The target was a DUF6916 domain-containing protein from Pseudomonadaceae, and the sequence used may represent a single domain of it. Its binding site lay mainly on beta strands and neighbouring loops, and the binder was a nanobody of 118 residues.

Target sequence: MLNLISAEHFLQLQGQVCEFAADTGETLLLRVDSVNLKPNARMPSASAETRVPFSVGLTAMQPTRFMDGSCTVELPQLGRVSQLMVLREAALDRDPTQHYFQILFN

Starting nanobody: QVQLVESGGGLVQPGGSLRLSCVDSRSLISINPTNWYRQAPGKERELVAALMKSGKTAYADSVKGRFTISRDNAKNTVYLQMRDLKPEDTAVYYCNLQLPGSDEPFPWGQGTQVTVSS

Predicted complex (target, then binder):
Amino acid sequence: MLNLISAEHFLQLQGQVCEFAADTGETLLLRVDSVNLKPNARMPSASAETRVPFSVGLTAMQPTRFMDGSCTVELPQLGRVSQLMVLREAALDRDPTQHYFQILFN
Amino acid sequence: QVQLVESGGGLVQPGGSLRLSCVDSRSLISINPTNWYRQAPGKERELVAALMKSGKTAYADSVKGRFTISRDNAKNTVYLQMRDLKPEDTAVYYCNLQLPGSDEPFPWGQGTQVTVSS
């Protein structure tokens, strides 16, 4: 299932809020803010047929103490997808009152 | 062809209220996540409110406590109730949803203009 996920599944969700269910039972409402293709992050041995690495940037719609963990979300065409590692990330130059997360796909 | 129609905008004074409606002709709102967005002149379209399939709601910080999103399944309508309107809320408001099983973005409607001015 996870190897079937592509950047296109998240691009069509860009700007929308998705409900992520953490394995702990906590629910996160995260807006999909960005989908960043990372073709230069391919392994040296990877073939051209492998998935292009990408990241998904997410912003929490409410304050949360969630740091990182395995989550389930509903994706277009794929339905419920489990075991997505959702990781908190630093705000950097963004609004520091917001809580940011990412998912990495390699 | 499914289309969403936004209505209920208008000119209102600061502190006033409006209720926007988002209607679809095919009853898709009752079973799909539906969001409200707005776009002010010269700015990017931004999320205002979201209504999840589960019934949970989320709001942009700028509107929390003033705006309420809700759904009336009998009327195939999603509402955005706006209270305590401010000049900063002036924008064209749009609703949109994601159809299950589609990899195409749902088409944007015409939107409804909200103008907050004395």
């Amino acid at each position: 299932m996870l190897n079937l996920i592509s950047a296109e599944h998240f691009l069509q969700l860009q700007g929308q809020v998705c409900e992520f269910a953490a394995d702990t039972g906590e629910t996160l409402l995260l807006r999909v803010d960005s989908v960043n293709l990372k073709p230069n992050a391919r392994m040296p041995s990877a073939s051209a047929e492998t998935r292009v690495p990408f990241s998904v940037g997410l912003t929490a719609m409410q304050p949360t103490r969630f740091m990182d963990g395995s989550c389930t979300v509903e994706l277009p065409q794929l339905g419920r997808v489990s075991q997505l590692m959702v990781l908190r990330e630093a705000a950097l130059d963004r609004d520091p009152t917001q809580h940011y997360f990412q998912i990495l796909f390699n | 062809q499914v289309q969403l129609v936004e209505s209920g905008g208008g000119l209102v004074q600061p502190g006033g209220s409006l209720r926007l409606s988002c209607v679809d002709s095919r009853s898709l709102i009752s079973i799909n996540p539906t969001n409200w967005y707005r776009q002010a002149p010269g700015k990017e379209r931004e999320l205002v409110a979201a209504l999840m399939k589960s019934g949970k709601t989320a709001y942009a910080d700028s509107v929390k406590g003033r705006f309420t999103i809700s759904r009336d399944n009998a009327k195939n309508t999603v509402y955005l109730q706006m209270r305590d309107l401010k000049p900063e809320d002036t924008a064209v408001y749009y609703c949109n949803l994601q159809l299950p099983g589609s990899d195409e973005p749902f088409p944007w409607g015409q939107g409804t203009q909200v103008t907050v001015s004395s």

All structures and effects on binding described here were computed, and none was measured. Residues are numbered sequentially along each chain, without an antibody numbering scheme.

At the start, much of the interface came from the binder's second complementarity-determining region (CDR2). Its Ala50 rested on target Val17, Met52 on Val17 and Leu29, Lys56 on Glu19, Thr27 and Leu29, and Ala58 on Met61. Hydrogen bonds joined binder Ser54 to target Glu19 and binder Gln98, in CDR3, to target Gln16. In the framework, Asp61 hydrogen-bonded to the target's own Gln98, and Lys64 to the backbone of target Met61. Each mutation was made in the best design so far, called the parent sequence.

The first design carried Q98K, and the prediction was that, if tested, it would come out far behind the parent sequence. Binder Gln98 had hydrogen-bonded to target Gln16, whereas the lysine variant could not be placed reliably on the target. An amide can both donate and accept hydrogen bonds, while lysine is charged and only donates, which may have made it a poor partner here.

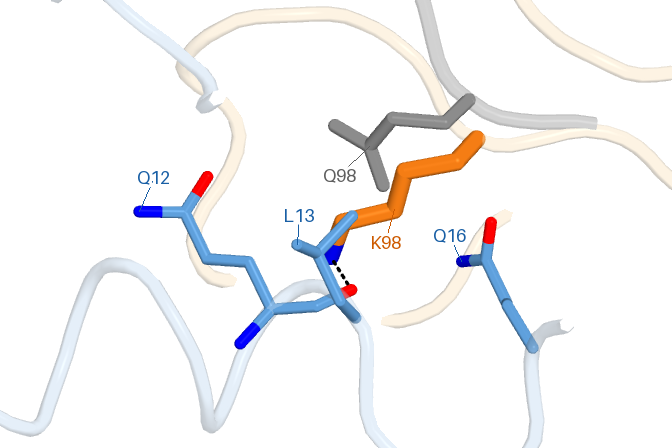
The Q98K mutation beside target Gln12, Leu13 and Gln16, with the old side chain in gray, the new one in orange and target residues in blue. Throughout, dashed lines are the polar contacts of just the one model drawn; the text follows the consensus of the predictions, so the two can differ.

Due to P100L, in CDR3, the modelled interaction was reinforced. Proline had made no lasting contact, but leucine lay against target Glu74 and formed a backbone-to-backbone hydrogen bond with target Gln77. Leucine has a freer backbone than proline and an amide hydrogen that proline lacks, so the main chain may have mattered as well as the side chain. Elsewhere, binder Gln98 gained a hydrogen bond to the backbone of target Val17, and binder Lys56 lost its packing against Glu19. This design became the parent sequence.

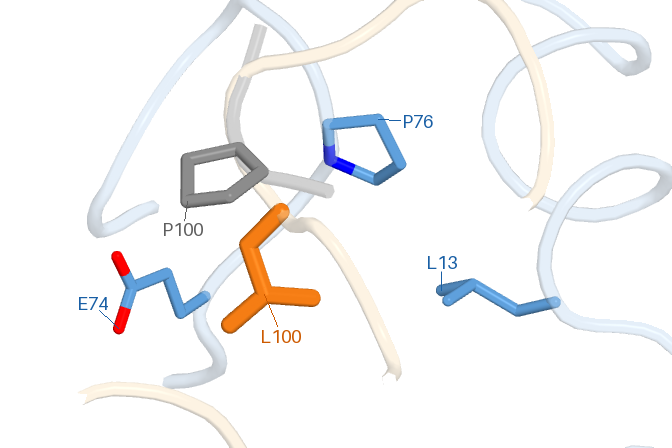
The P100L mutation with target Leu13, Glu74 and Pro76.

With Y59E, predicted binding held steady versus the parent sequence. Tyrosine and glutamate alike only grazed target Met61 from this CDR2 position, which suggested that neither contributed much. Binder Met52 picked up a contact with target Cys18, without evident benefit, and the mutation was not kept.

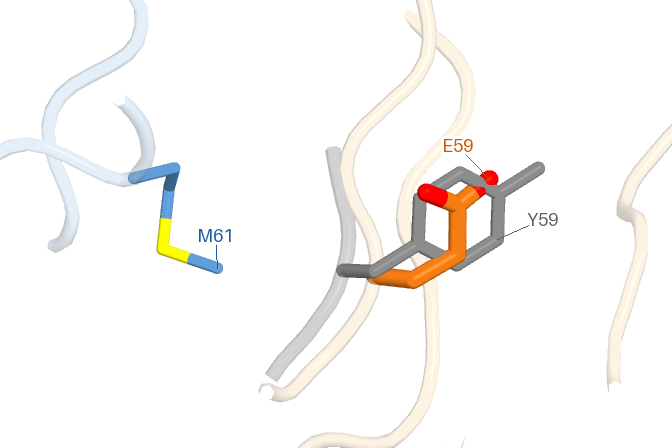
The Y59E mutation with target Met61.

Following S54V, the computed affinity for the target fell sharply relative to the parent sequence. Binder Ser54 had hydrogen-bonded to target Glu19, and with valine no dependable complex emerged. A hydroxyl is a good donor for a carboxylate, and valine's branched hydrocarbon probably left that charged group without a suitable partner.

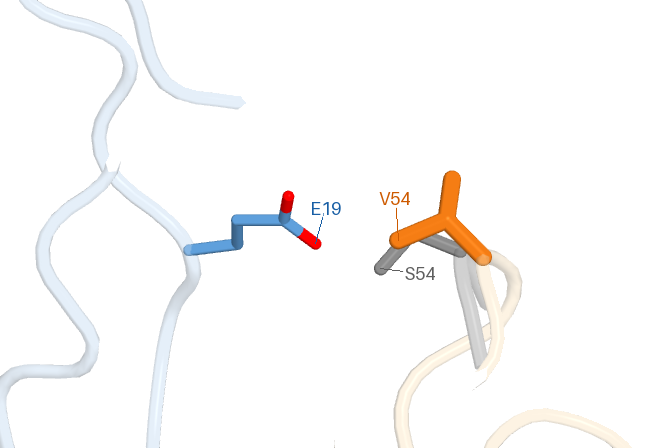
The S54V variant laid onto the parent's pose, near target Glu19.

Versus the parent sequence, the D103K variant was predicted to be an equally good binder. Aspartate and lysine both packed against target Gln77 from CDR3. That partner is neutral, which may explain why reversing the charge made so little difference. Asp103 was retained.

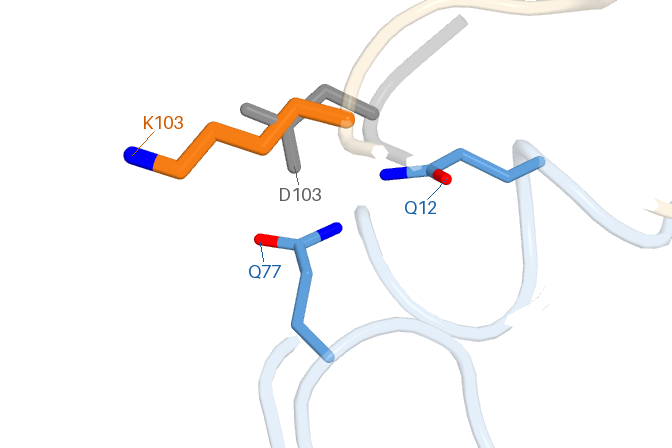
The D103K mutation with target Gln12 and Gln77.

A design with A50I was expected to finish far behind the parent sequence. The methyl group of binder Ala50 had sat against target Val17, but the isoleucine variant found no convincing position on the target. Although isoleucine is chemically well matched to valine, there was probably too little room for it.

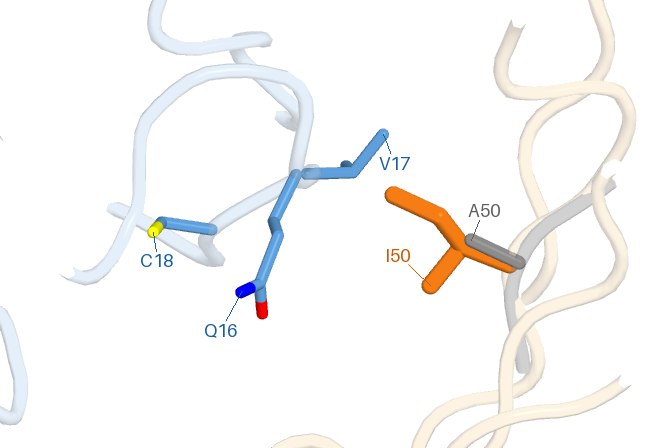
The A50I variant laid onto the parent's pose, near target Gln16, Val17 and Cys18.

The CDR1 mutation N35F strengthened the predicted interaction. Where asparagine had only brushed target Gln16, phenylalanine packed against both Gln16 and Val17, plausibly covering nonpolar surface that the shorter amide could not reach. Contacts also appeared elsewhere: binder Tyr37 hydrogen-bonded to the backbone of target Gly15, binder Leu47 met target Met61, and binder Met52 met target Cys18. The mutation was carried forward, making N35F/P100L the parent sequence.

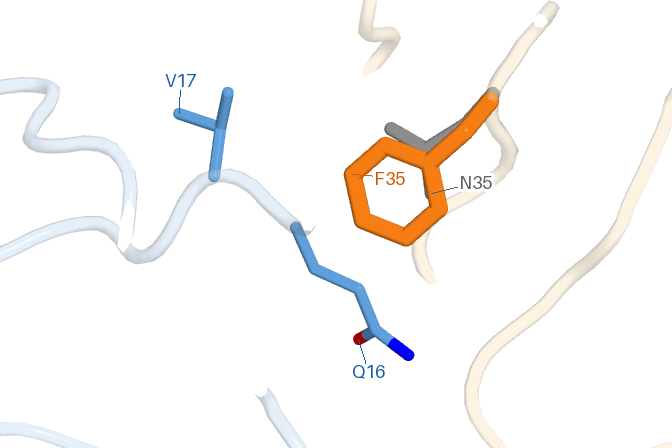
The N35F mutation with target Gln16 and Val17.

With I31T, also in CDR1, computed binding stayed about where it had been in the parent sequence. Neither isoleucine nor threonine made a persistent contact with the target, so the change in size and polarity presumably had little to act on. The mutation was set aside.

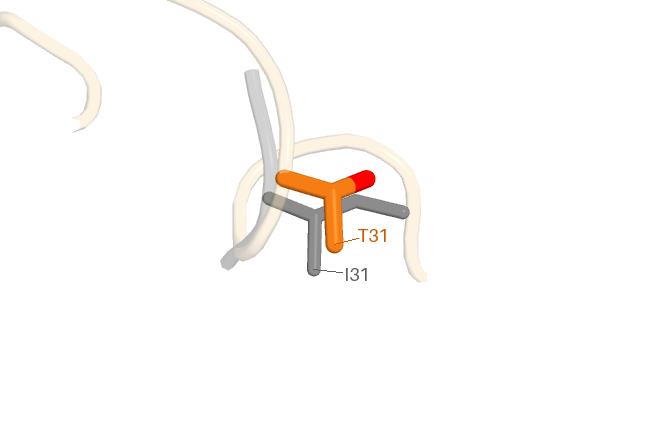
The I31T mutation, with no target residue close enough to be drawn.

Predicted affinity after S54P dropped far below that of the parent sequence. The hydroxyl that had bonded to target Glu19 was gone, and no trustworthy binding arrangement was found. As with valine, loss of the donor was a likely cause, and proline's ring may also have distorted the CDR2 backbone.

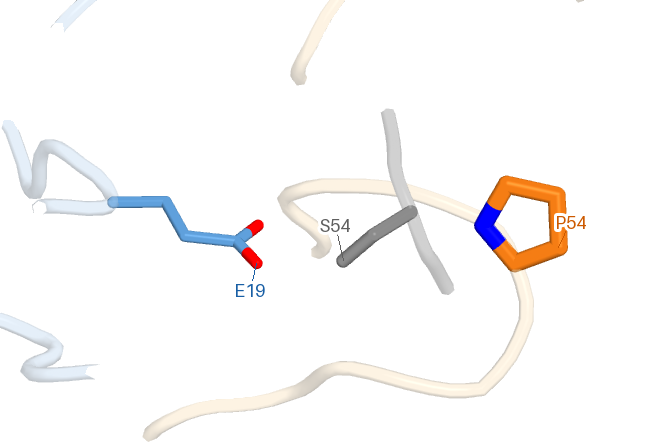
The S54P variant laid onto the parent's pose, near target Glu19.

Compared with the parent sequence, the Q98Y variant was modelled as a much weaker binder. By this stage binder Gln98 packed against target Leu13 and Gln16 while hydrogen-bonding to the latter, and the tyrosine variant gave no reliable complex. Together with the lysine result, this suggested that the position depended on both the shape and the hydrogen-bonding pattern of glutamine.

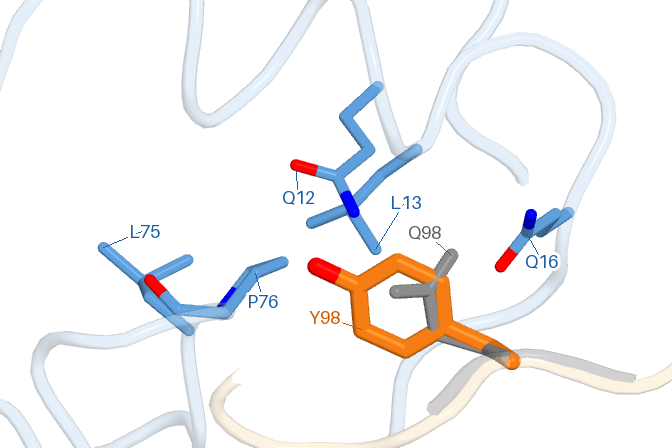
The Q98Y variant laid onto the parent's pose, near target Gln12, Leu13, Gln16, Leu75 and Pro76.

If tested, S54D was expected to trail the parent sequence by a wide margin. The serine hydrogen bond to target Glu19 gave way to a model in which the binder's placement was uncertain. Aspartate is small and polar, but its carboxylate cannot donate a hydrogen bond and would be expected to repel glutamate. Polarity alone was apparently insufficient.

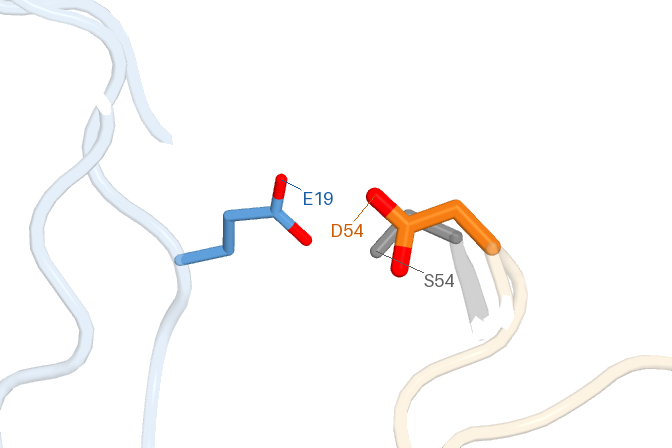
The S54D variant laid onto the parent's pose, near target Glu19.

Due to A50L, the computed interaction was severely undermined. Alanine had fitted against target Val17, while leucine, like isoleucine, yielded no well-defined complex. The two larger side chains branch at different carbons, so their shared outcome pointed to bulk as the problem.

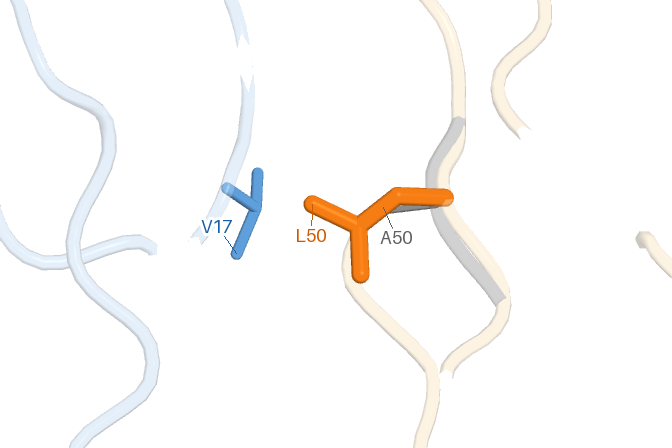
The A50L variant laid onto the parent's pose, near target Val17.

With F35Y, predicted binding deteriorated versus the parent sequence. Tyrosine preserved the packing against target Gln16 and Val17 and even added a hydrogen bond to the Val17 backbone, so the contacts did not explain the loss. One possibility is that removing water from the hydroxyl cost more than the new bond returned. Phe35 was kept.

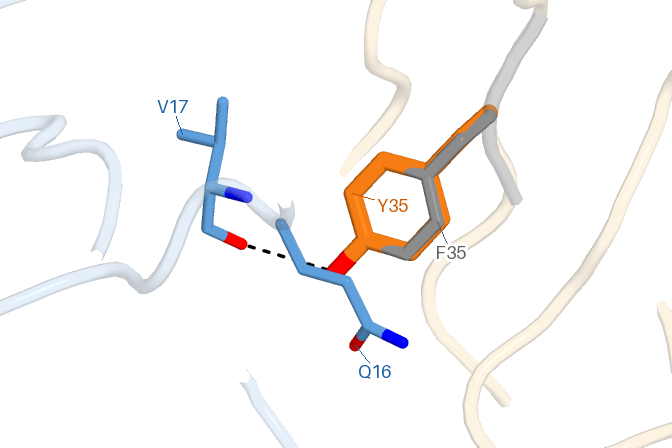
The F35Y mutation with target Gln16 and Val17.

Following L99R, modelled affinity was maintained at about the level of the parent sequence. This CDR3 leucine had scarcely reached target Gln12, and arginine made no consistent contact. There seemed to be little to lose at this position, and the parent sequence was left unchanged.

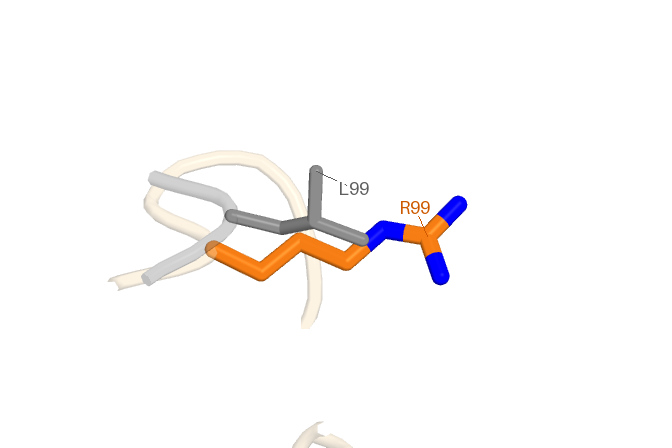
The L99R mutation, with no target residue near enough to be drawn.

Versus the parent sequence, the F106N variant was predicted to be the stronger binder. Phenylalanine at this CDR3 position had made no stable contact, and asparagine only skimmed target Gln16, too little to account for the gain. An effect on the shape of the loop was possible but was not demonstrated. The mutation was adopted, giving N35F/P100L/F106N as the parent sequence.

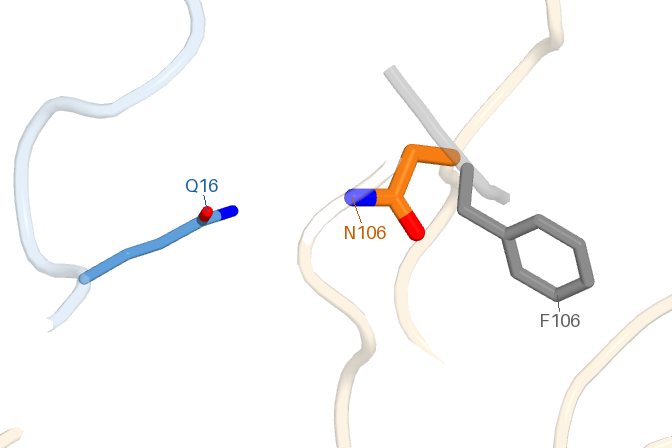
The F106N mutation with target Gln16.

The S102V design was expected to come out level with the parent sequence. Binder Ser102 had made glancing contact with target Gln77, and valine had no regular partner on the target. The lost contact appeared dispensable, but the mutation offered no clear advantage and was not carried forward.

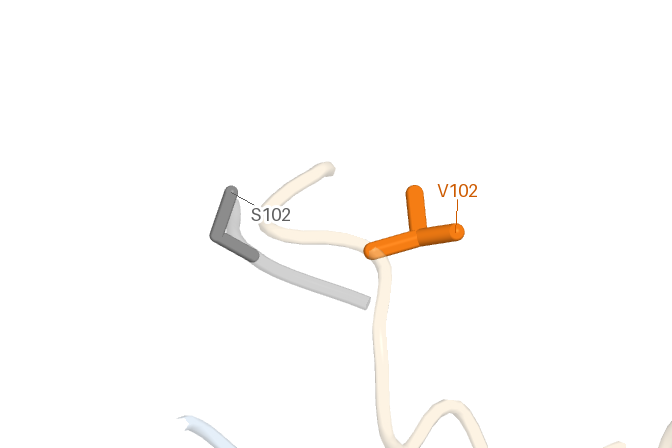
The S102V mutation, with the old binder laid onto the new pose and no target residue close enough to be drawn.

The mutation S54L weakened the modelled interaction relative to the parent sequence. Leucine gave up the hydrogen bond to target Glu19 and formed no lasting contact in its place. A new backbone hydrogen bond from binder Ser102 to target Gln77 did not make up the difference. The setback was milder than with valine, proline or aspartate, although those had been made in earlier parent sequences. All of these replacements lacked the hydroxyl, which made its loss the simplest common explanation.

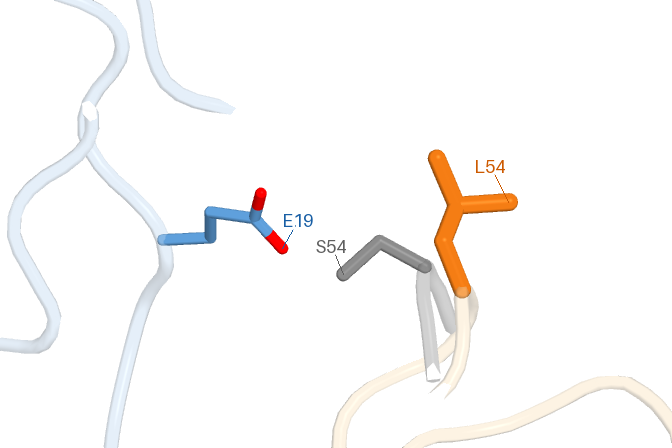
The S54L mutation with target Glu19.

After F35L, computed affinity decreased greatly from that of the parent sequence. The ring of binder Phe35 had lain across target Gln16 and Val17, and with leucine the binder could no longer be positioned with confidence. Hydrophobic character alone seemed inadequate, perhaps because leucine lacks the reach and flat face of the ring.

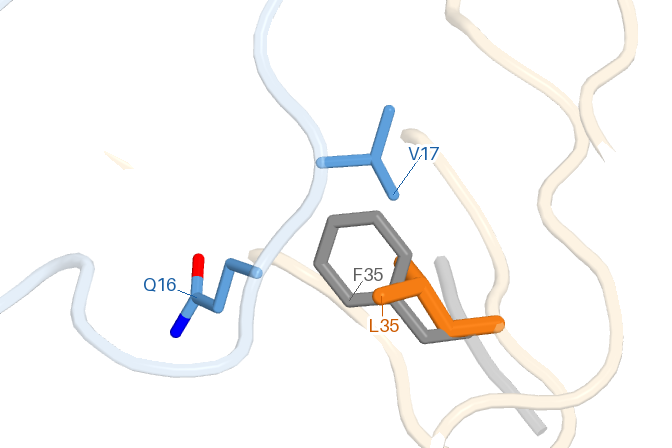
The F35L mutation with target Gln16 and Val17.

The best design overall was N35F/P100L/F106N. It was predicted to bind far better than the starting nanobody, and its interface was modelled with confidence.

Final nanobody: QVQLVESGGGLVQPGGSLRLSCVDSRSLISINPTFWYRQAPGKERELVAALMKSGKTAYADSVKGRFTISRDNAKNTVYLQMRDLKPEDTAVYYCNLQLLGSDEPNPWGQGTQVTVSS

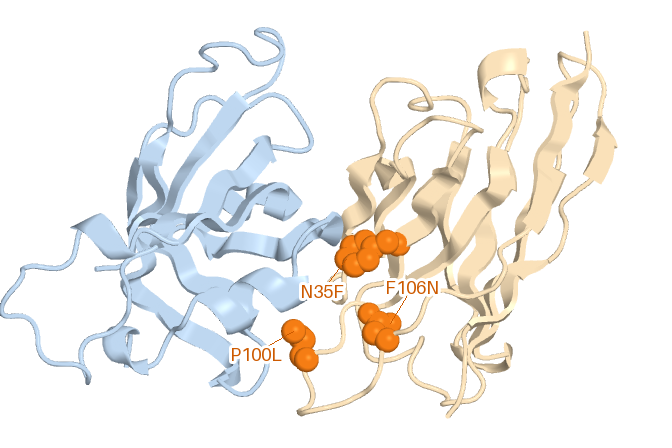
The whole final complex, with the target in pale blue, the binder in pale orange and the side chains changed by N35F/P100L/F106N as orange spheres.

Taken together, the predictions favored a binder that fitted closely along the target strand from Gly15 to Glu19. On the binder, this meant a phenylalanine ring at position 35 over target Gln16 and Val17, a small alanine at 50 against Val17, and a serine hydroxyl at 54 for Glu19. Position 98 called for glutamine, which packed against target Leu13 and hydrogen-bonded to Gln16 and the Val17 backbone. Leucine was preferred to proline at binder position 100, where it lay against target Glu74 and Pro76 and paired its backbone with that of Gln77. Asparagine was preferred to phenylalanine at 106, for reasons that remained unclear.

Other binder residues supported the final interface, although their preferences were not probed. Tyr37 hydrogen-bonded to the backbone of target Gly15, Asp61 to target Gln98, and the Leu97 backbone to target Gln16, while Lys53 formed a salt bridge with target Glu74. Binder Met52 covered target Val17, Cys18 and Leu29, Lys56 rested on target Thr27, and Leu47 and Ala58 met target Met61, with Leu47 also reaching Arg31.

The predictions disfavored added bulk at binder position 50, removal of the hydroxyl at 54, lysine or tyrosine at 98, and leucine or, less severely, tyrosine at 35. The mutations tried at 31, 59, 99, 102 and 103 made little difference to computed binding.